The target is a DUF4087 domain-containing protein from the Rhizobium/Agrobacterium group.

Target sequence: MTRLHALVMMMLLVPAAAQAEKRCGWLDNPATATWSLNDASGGWIIMENGSGYKAEGMNHIPDLTTGEYVYTHAVHGYACACMDVDTDGEGITRIRSVRQLPLSRCRTDPALGWFLDKDP

Starting nanobody (VHH), numbered sequentially along the chain: QVQLQESGGGLVQPGGSLRLSCAASGFTVSSYFMSWVRQAPGEGREWVSSIRPDDDKTYYADSVKGRFTIARDNVKNTLYLLMDSLKSDDTAVYYCARPRGSDRGGLSWGQGTQVTVSS

All structures here are computer models of the target with its binder, and all binding outcomes are predictions drawn from them, not measurements.

What does K57S, in the nanobody's CDR2, do?

Computed binding goes up sharply, and this mutant becomes the parent, the design on which further replacements are made and against which they are compared. Neither lysine nor serine keeps a contact with the target here, so the benefit is probably indirect. The new contacts are in CDR3: Arg100 forms a salt bridge with target Glu90, Asp103 rests against target Lys118, and the backbone of Arg104 hydrogen-bonds to that of target Phe115.

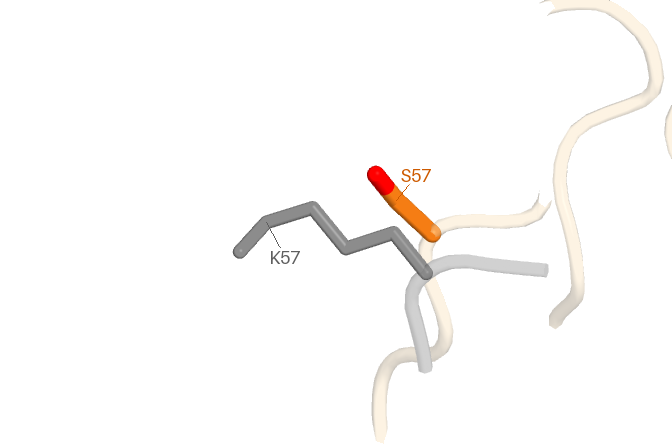
K57S is shown with the old side chain in gray and the new one in orange; target residues, blue in these close-ups, are too distant to appear here. Each close-up shows one of several predicted models, with close polar atoms joined by dashes; a bond that most other predictions lack is treated as absent in the text.

How does R98L, in CDR3, compare with this parent?

It sends computed binding far down. Arg98 forms a salt bridge with target Asp119, while the shorter, uncharged leucine finds no lasting partner. The nanobody also shifts on the target and loses other contacts, including the salt bridge from its Arg104 to target Asp28. The charge pair at position 98 may therefore help set the binder's orientation.

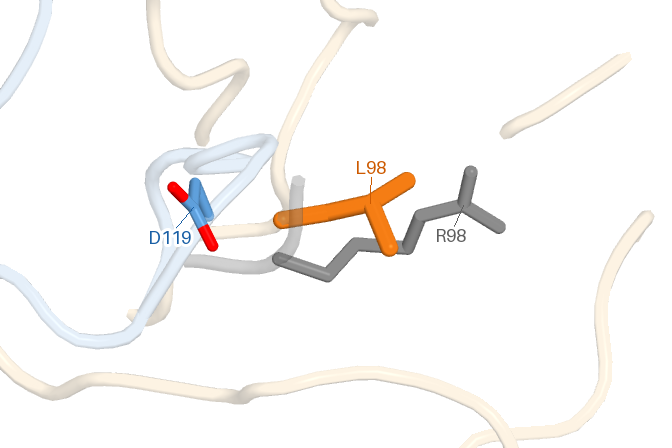
R98L is shown with target Asp119.

What happens with L107I, which exchanges a CDR3 leucine for its isomer?

Computed binding drops steeply. Leu107 lies against target Gly42 and Trp114, whereas the mutant cannot be placed reliably on the target. Isoleucine is similarly hydrophobic but branches closer to the backbone, which suggests that shape matters at this spot as well as nonpolar character.

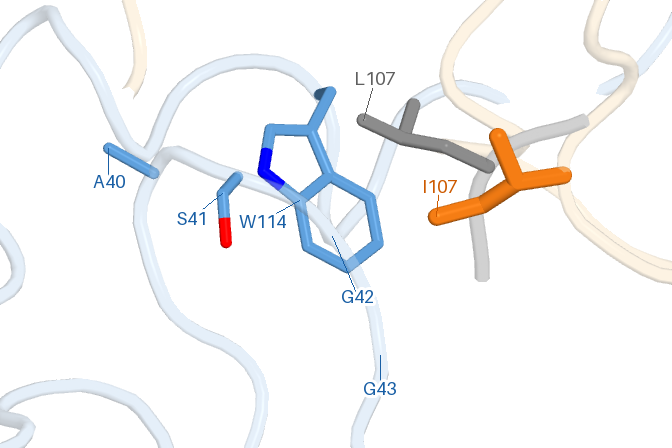
L107I is laid onto the parent's pose, beside target Ala40 to Gly43 and Trp114.

And P99Y, also in CDR3?

Computed binding goes down by a wide margin. In the parent, the ring of Pro99 meets target Trp114, a common pairing of proline with an aromatic side chain. With tyrosine, the modeled complex is uncertain. The larger residue may fit poorly, and the loop also gives up proline's restraint on its backbone.

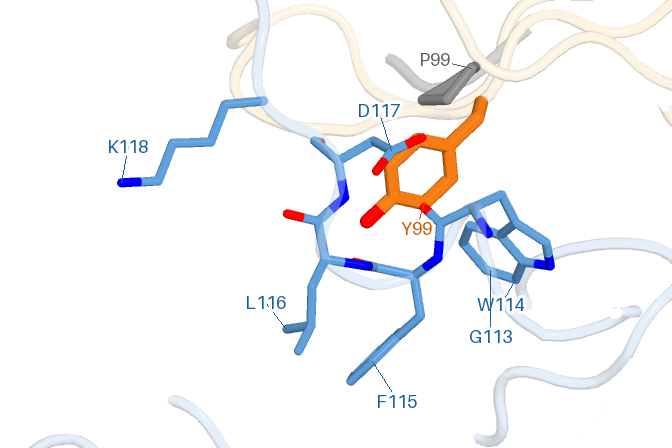
P99Y is overlaid on the parent's pose, with target Gly113 through Lys118.

What about an acidic residue at the same position, P99E?

This too brings a large fall in computed binding, and no dependable binding arrangement emerges. Glutamate would put a charge where proline offers target Trp114 a nonpolar surface. Since two very different replacements both fare badly, the likely common cause is the loss of proline's compact, rigid ring.

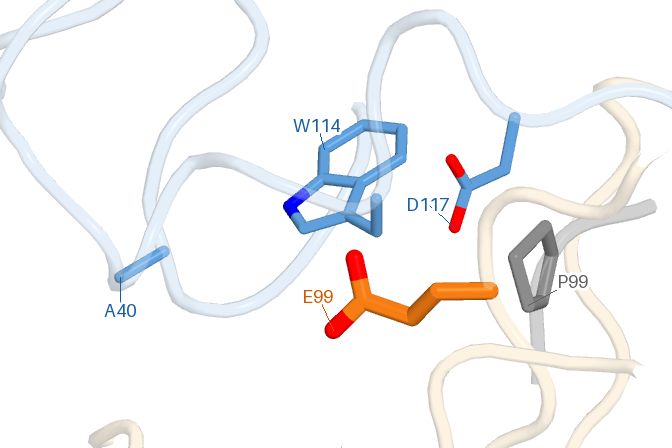
P99E is placed in the parent's pose, with target Ala40, Trp114 and Asp117.

How does the design respond to F33R in CDR1?

Its computed binding falls a long way. Phe33 covers target Gly113 and Trp114, and with arginine there the nanobody's placement becomes doubtful. A flat, nonpolar ring can sit close to a glycine backbone and a tryptophan, a role that a flexible, charged side chain probably cannot fill.

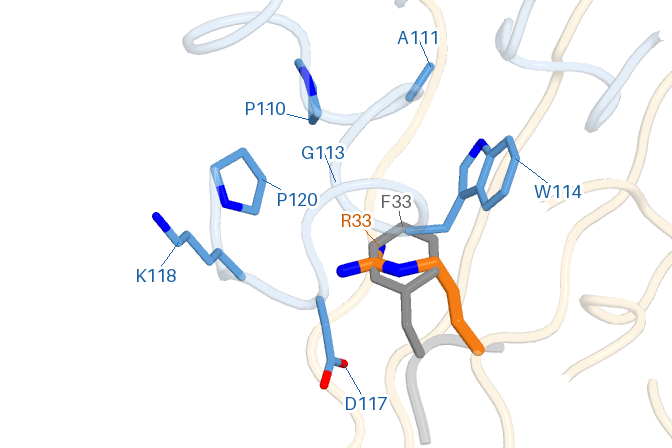
F33R is shown with nearby target residues, including Gly113, Trp114 and Asp117.

What comes of putting tryptophan into CDR3 with R104W?

Computed binding goes down heavily. The parent's Arg104 makes a salt bridge with target Asp28 and a hydrogen bond with target Thr72, while lying against the target's Pro30, Tyr78, Phe115 and Leu116. The mutant yields no trustworthy complex. Tryptophan has plenty of surface but lacks the charge and flexibility that seem to suit this mixed polar and aromatic patch.

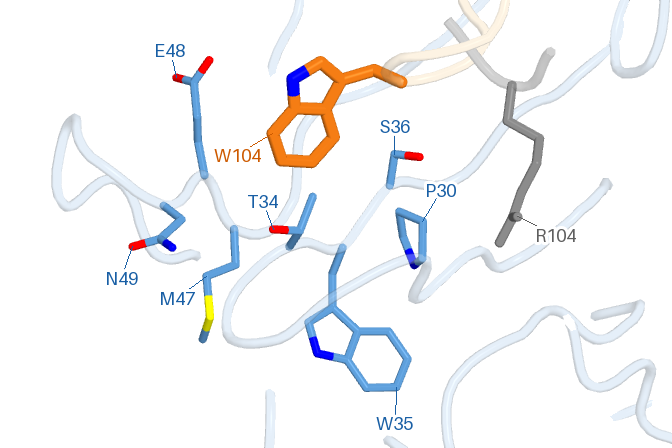
R104W is laid onto the parent's pose, among target residues including Pro30, Trp35 and Met47.

Where does G101R, in the middle of CDR3, leave the design?

It ends up far below the parent in computed binding. Glycine and arginine alike only graze target Asp119, so the added charge gains no salt bridge, and binder Asp103 loses touch with target Lys118. These small changes do little to explain the result. The loop may depend on a backbone shape that glycine adopts more easily.

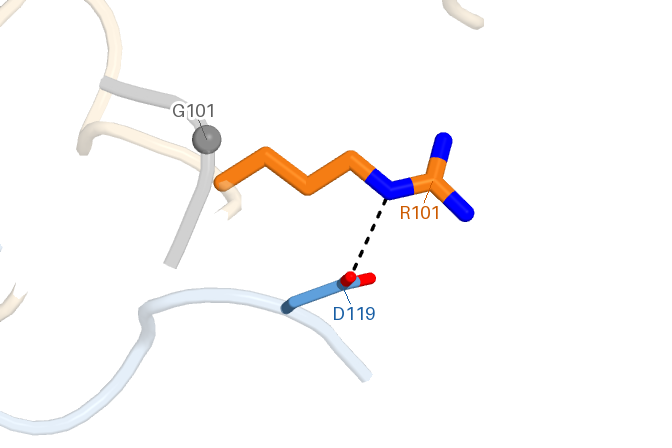
G101R is shown next to target Asp119.

What is the effect of a larger ring in CDR1, F33W?

Computed binding goes down, though less than with arginine. Tryptophan keeps the contacts with target Gly113 and Trp114 and extends to target Asp117, while binder Ser102 gains hydrogen bonds to target Asp119. However, binder Arg104 parts from target Asp28 and Pro30, and binder Asp103 from target Lys118. The bigger ring appears to be accommodated at the expense of more valuable CDR3 contacts.

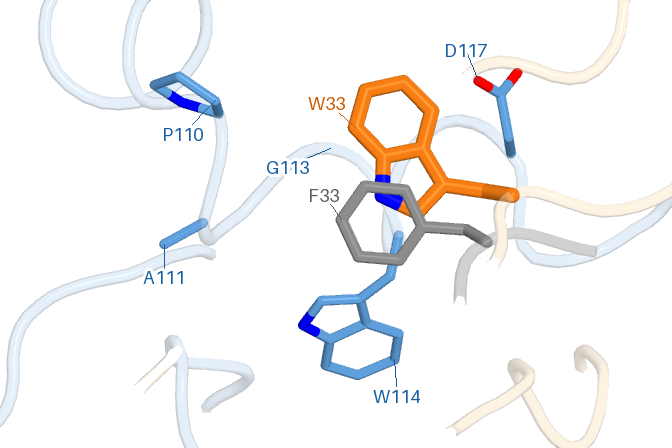
F33W is shown with target Pro110, Ala111, Gly113, Trp114 and Asp117.

How does S31Y, nearby in CDR1, turn out?

The result is a steep decline in computed binding. Ser31 only brushes target Pro120, and tyrosine makes a similarly faint contact with target Asp119. Meanwhile, binder Arg104 again loses target Asp28 and Pro30, and binder Asp103 loses target Lys118. Extra bulk at this edge may unsettle CDR3 while offering little in return.

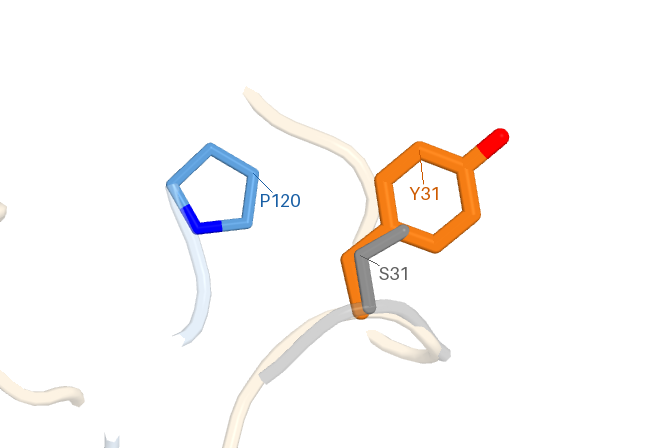
S31Y is shown beside target Pro120.

What if a CDR3 charge is removed with D103Q?

Computed binding holds about level, and the replacement is not carried forward. Asp103 leans on target Leu116 and Lys118, whereas glutamine has no consistent contact. Binder Arg104 also loses its hydrogen bonds to target Thr72 and Phe115. These interactions seem dispensable, so the lost Lys118 contact is unlikely by itself to explain the declines in earlier mutants.

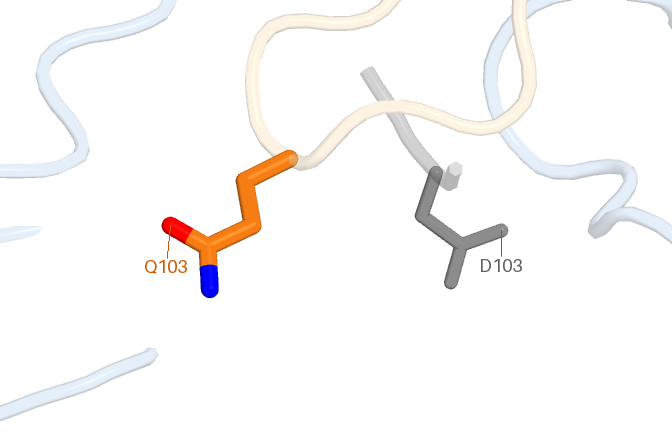
D103Q is shown with the parent laid onto the mutant's pose and no target residue near enough to draw.

How does L107R fare in CDR3?

Computed binding is much lower, and the model gives no clear answer on where the nanobody sits. Leucine presents a modest nonpolar surface to target Gly42 and Trp114. Arginine is longer and carries a charge that is costly to shield from water, so it probably mismatches the site in both shape and chemistry.

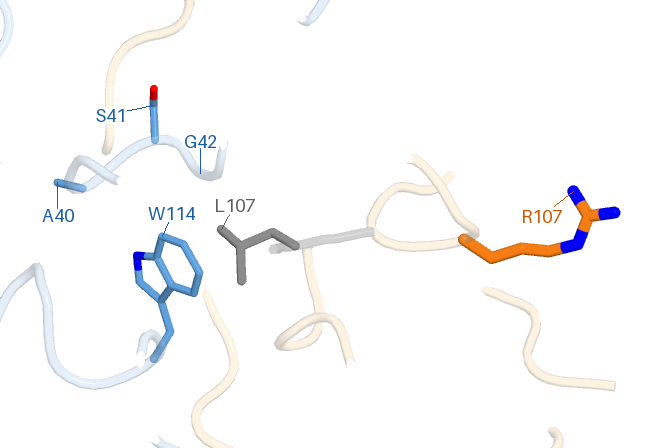
L107R is overlaid on the parent's pose, with target Ala40, Ser41, Gly42 and Trp114.

What does an aliphatic side chain do in CDR1, as in F33L?

It takes computed binding sharply down and leaves the docking uncertain. Leucine preserves the hydrophobic character of Phe33, but not the broad, flat ring that meets target Gly113 and Trp114. Set beside the milder loss with tryptophan, this points to a preference for an aromatic residue.

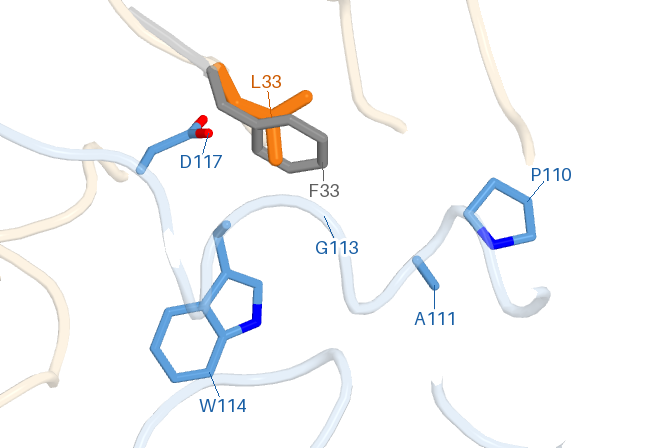
F33L is placed in the parent's pose, near target residues including Gly113 and Trp114.

And lysine at that position, F33K?

Once more, computed binding goes far down, with no reliable placement of the binder. Like arginine, lysine removes the ring from target Gly113 and Trp114 and introduces a positive charge. The target's Asp117 is in the vicinity, but any attraction to it apparently fails to make up for the lost packing.

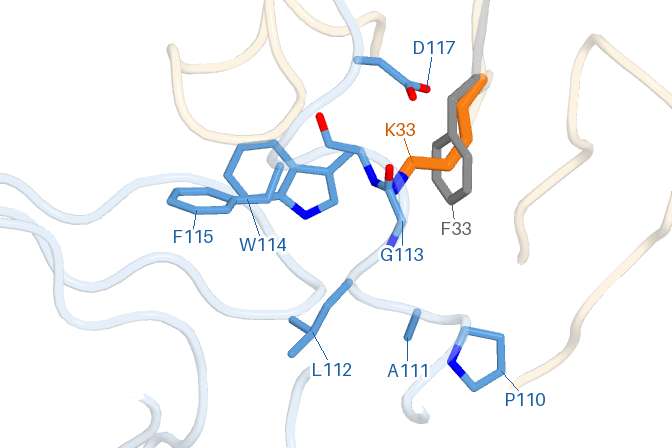
F33K is laid onto the parent's pose, with target Pro110 through Phe115 and Asp117.

What follows from Y59V in CDR2?

Computed binding goes up, making K57S/Y59V the new parent. Valine touches target Pro110 just as tyrosine does, so a small nonpolar side chain seems sufficient against this proline. Elsewhere, the backbone hydrogen bond between binder Arg104 and target Phe115 disappears. No contact is gained, and the contacts leave the improvement unexplained.

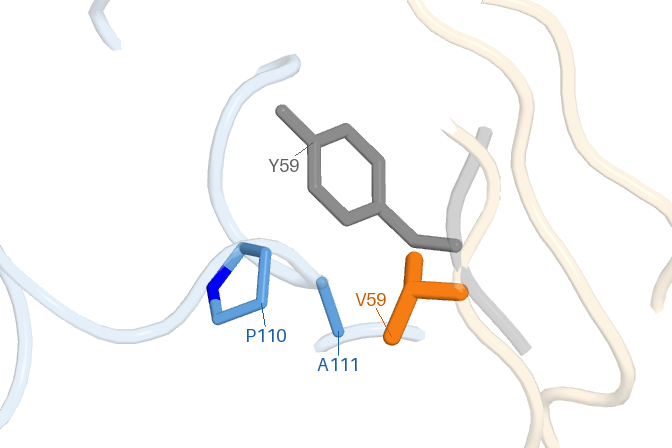
Y59V is shown with target Pro110 and Ala111.

On this parent, what does L107E do in CDR3?

It lowers computed binding greatly. Leu107 still sits against target Gly42 and Trp114 in the parent, while the glutamate mutant has no well-defined position on the target. A carboxylate is presumably unwelcome on that nonpolar surface. Together with isoleucine and arginine, it suggests that the site needs both leucine's shape and its lack of charge.

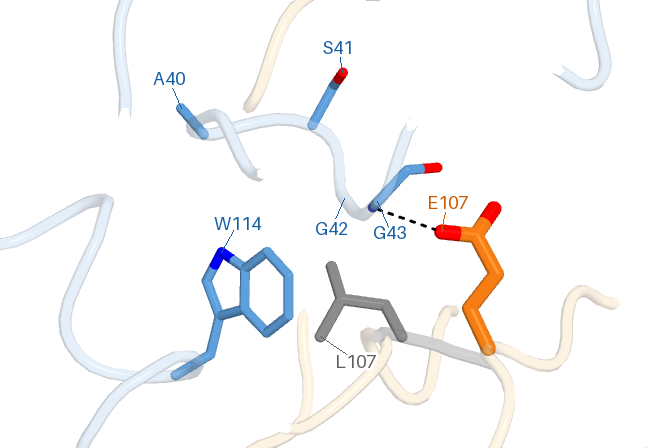
L107E is shown with target Ala40 to Gly43 and Trp114.

How about Y32T in CDR1?

A large drop in computed binding follows. Tyr32 has only a glancing contact with target Asp119, and threonine maintains none. In the binder's framework, Arg45 gains a hydrogen bond to the backbone of target Gly89 but stops packing against target Ser41. This hardly accounts for so large a loss; perhaps the tyrosine supports the shape of the binding loops.

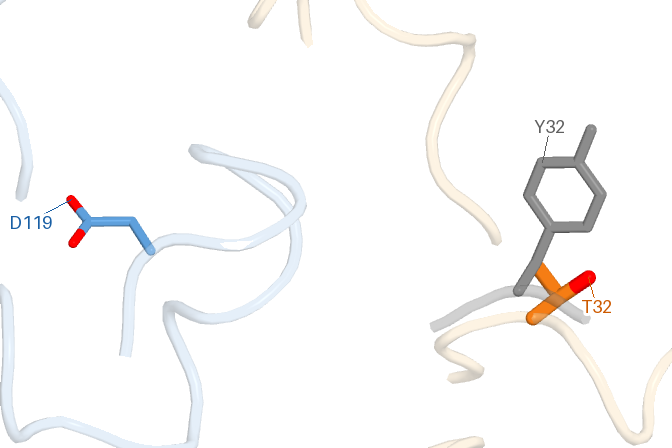
Y32T is shown near target Asp119.

What happens when CDR2 carries R52T?

Computed binding goes down steeply. Arg52 merely skims target Gly113, yet with threonine the complex can no longer be modeled with confidence. So light a contact does not explain the outcome. Arginine might brace neighboring binder residues or contribute a longer-range attraction to acidic groups on the target.

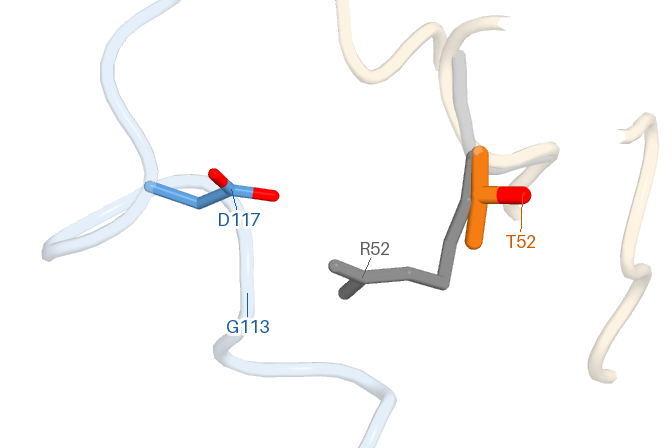
R52T is overlaid on the parent's pose, with target Gly113 and Asp117.

Which design ranks highest overall?

It is K57S/Y59V, whose computed binding is far above that of the starting nanobody and whose interface is predicted with confidence.

Its sequence is: QVQLQESGGGLVQPGGSLRLSCAASGFTVSSYFMSWVRQAPGEGREWVSSIRPDDDSTVYADSVKGRFTIARDNVKNTLYLLMDSLKSDDTAVYYCARPRGSDRGGLSWGQGTQVTVSS

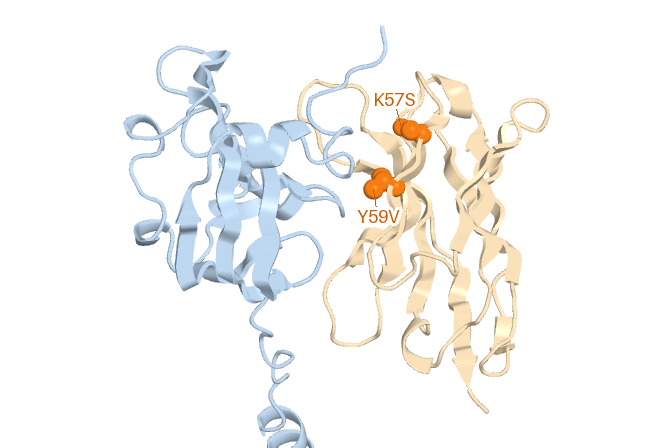
The whole final complex is shown with the target in pale blue, the binder in pale orange and the side chains changed by K57S/Y59V as orange spheres.

What does this target want from a binder?

The predictions favor closely fitted nonpolar side chains around target Trp114: an aromatic ring at binder position 33, preferably phenylalanine, with proline at 99 and leucine at 107. They also favor arginines in CDR3 facing acidic groups, notably Arg104 at target Asp28, and Arg98, which pairs with target Asp119 in the K57S parent. In the final model, binder Arg100 pairs with target Glu90, and the framework residues Val37, Arg45 and Trp47 meet the target stretch from Ala40 to Trp44, though no mutant tests these four positions.

In CDR2, computed binding is higher with serine at 57 and valine at 59. The predictions argue against charges at 33, 99 or 107, against added bulk at 31 or 101, and against assuming that one hydrophobic side chain can stand in for another near target Trp114. They also favor keeping the binder's Tyr32 and Arg52, however lightly these touch the target.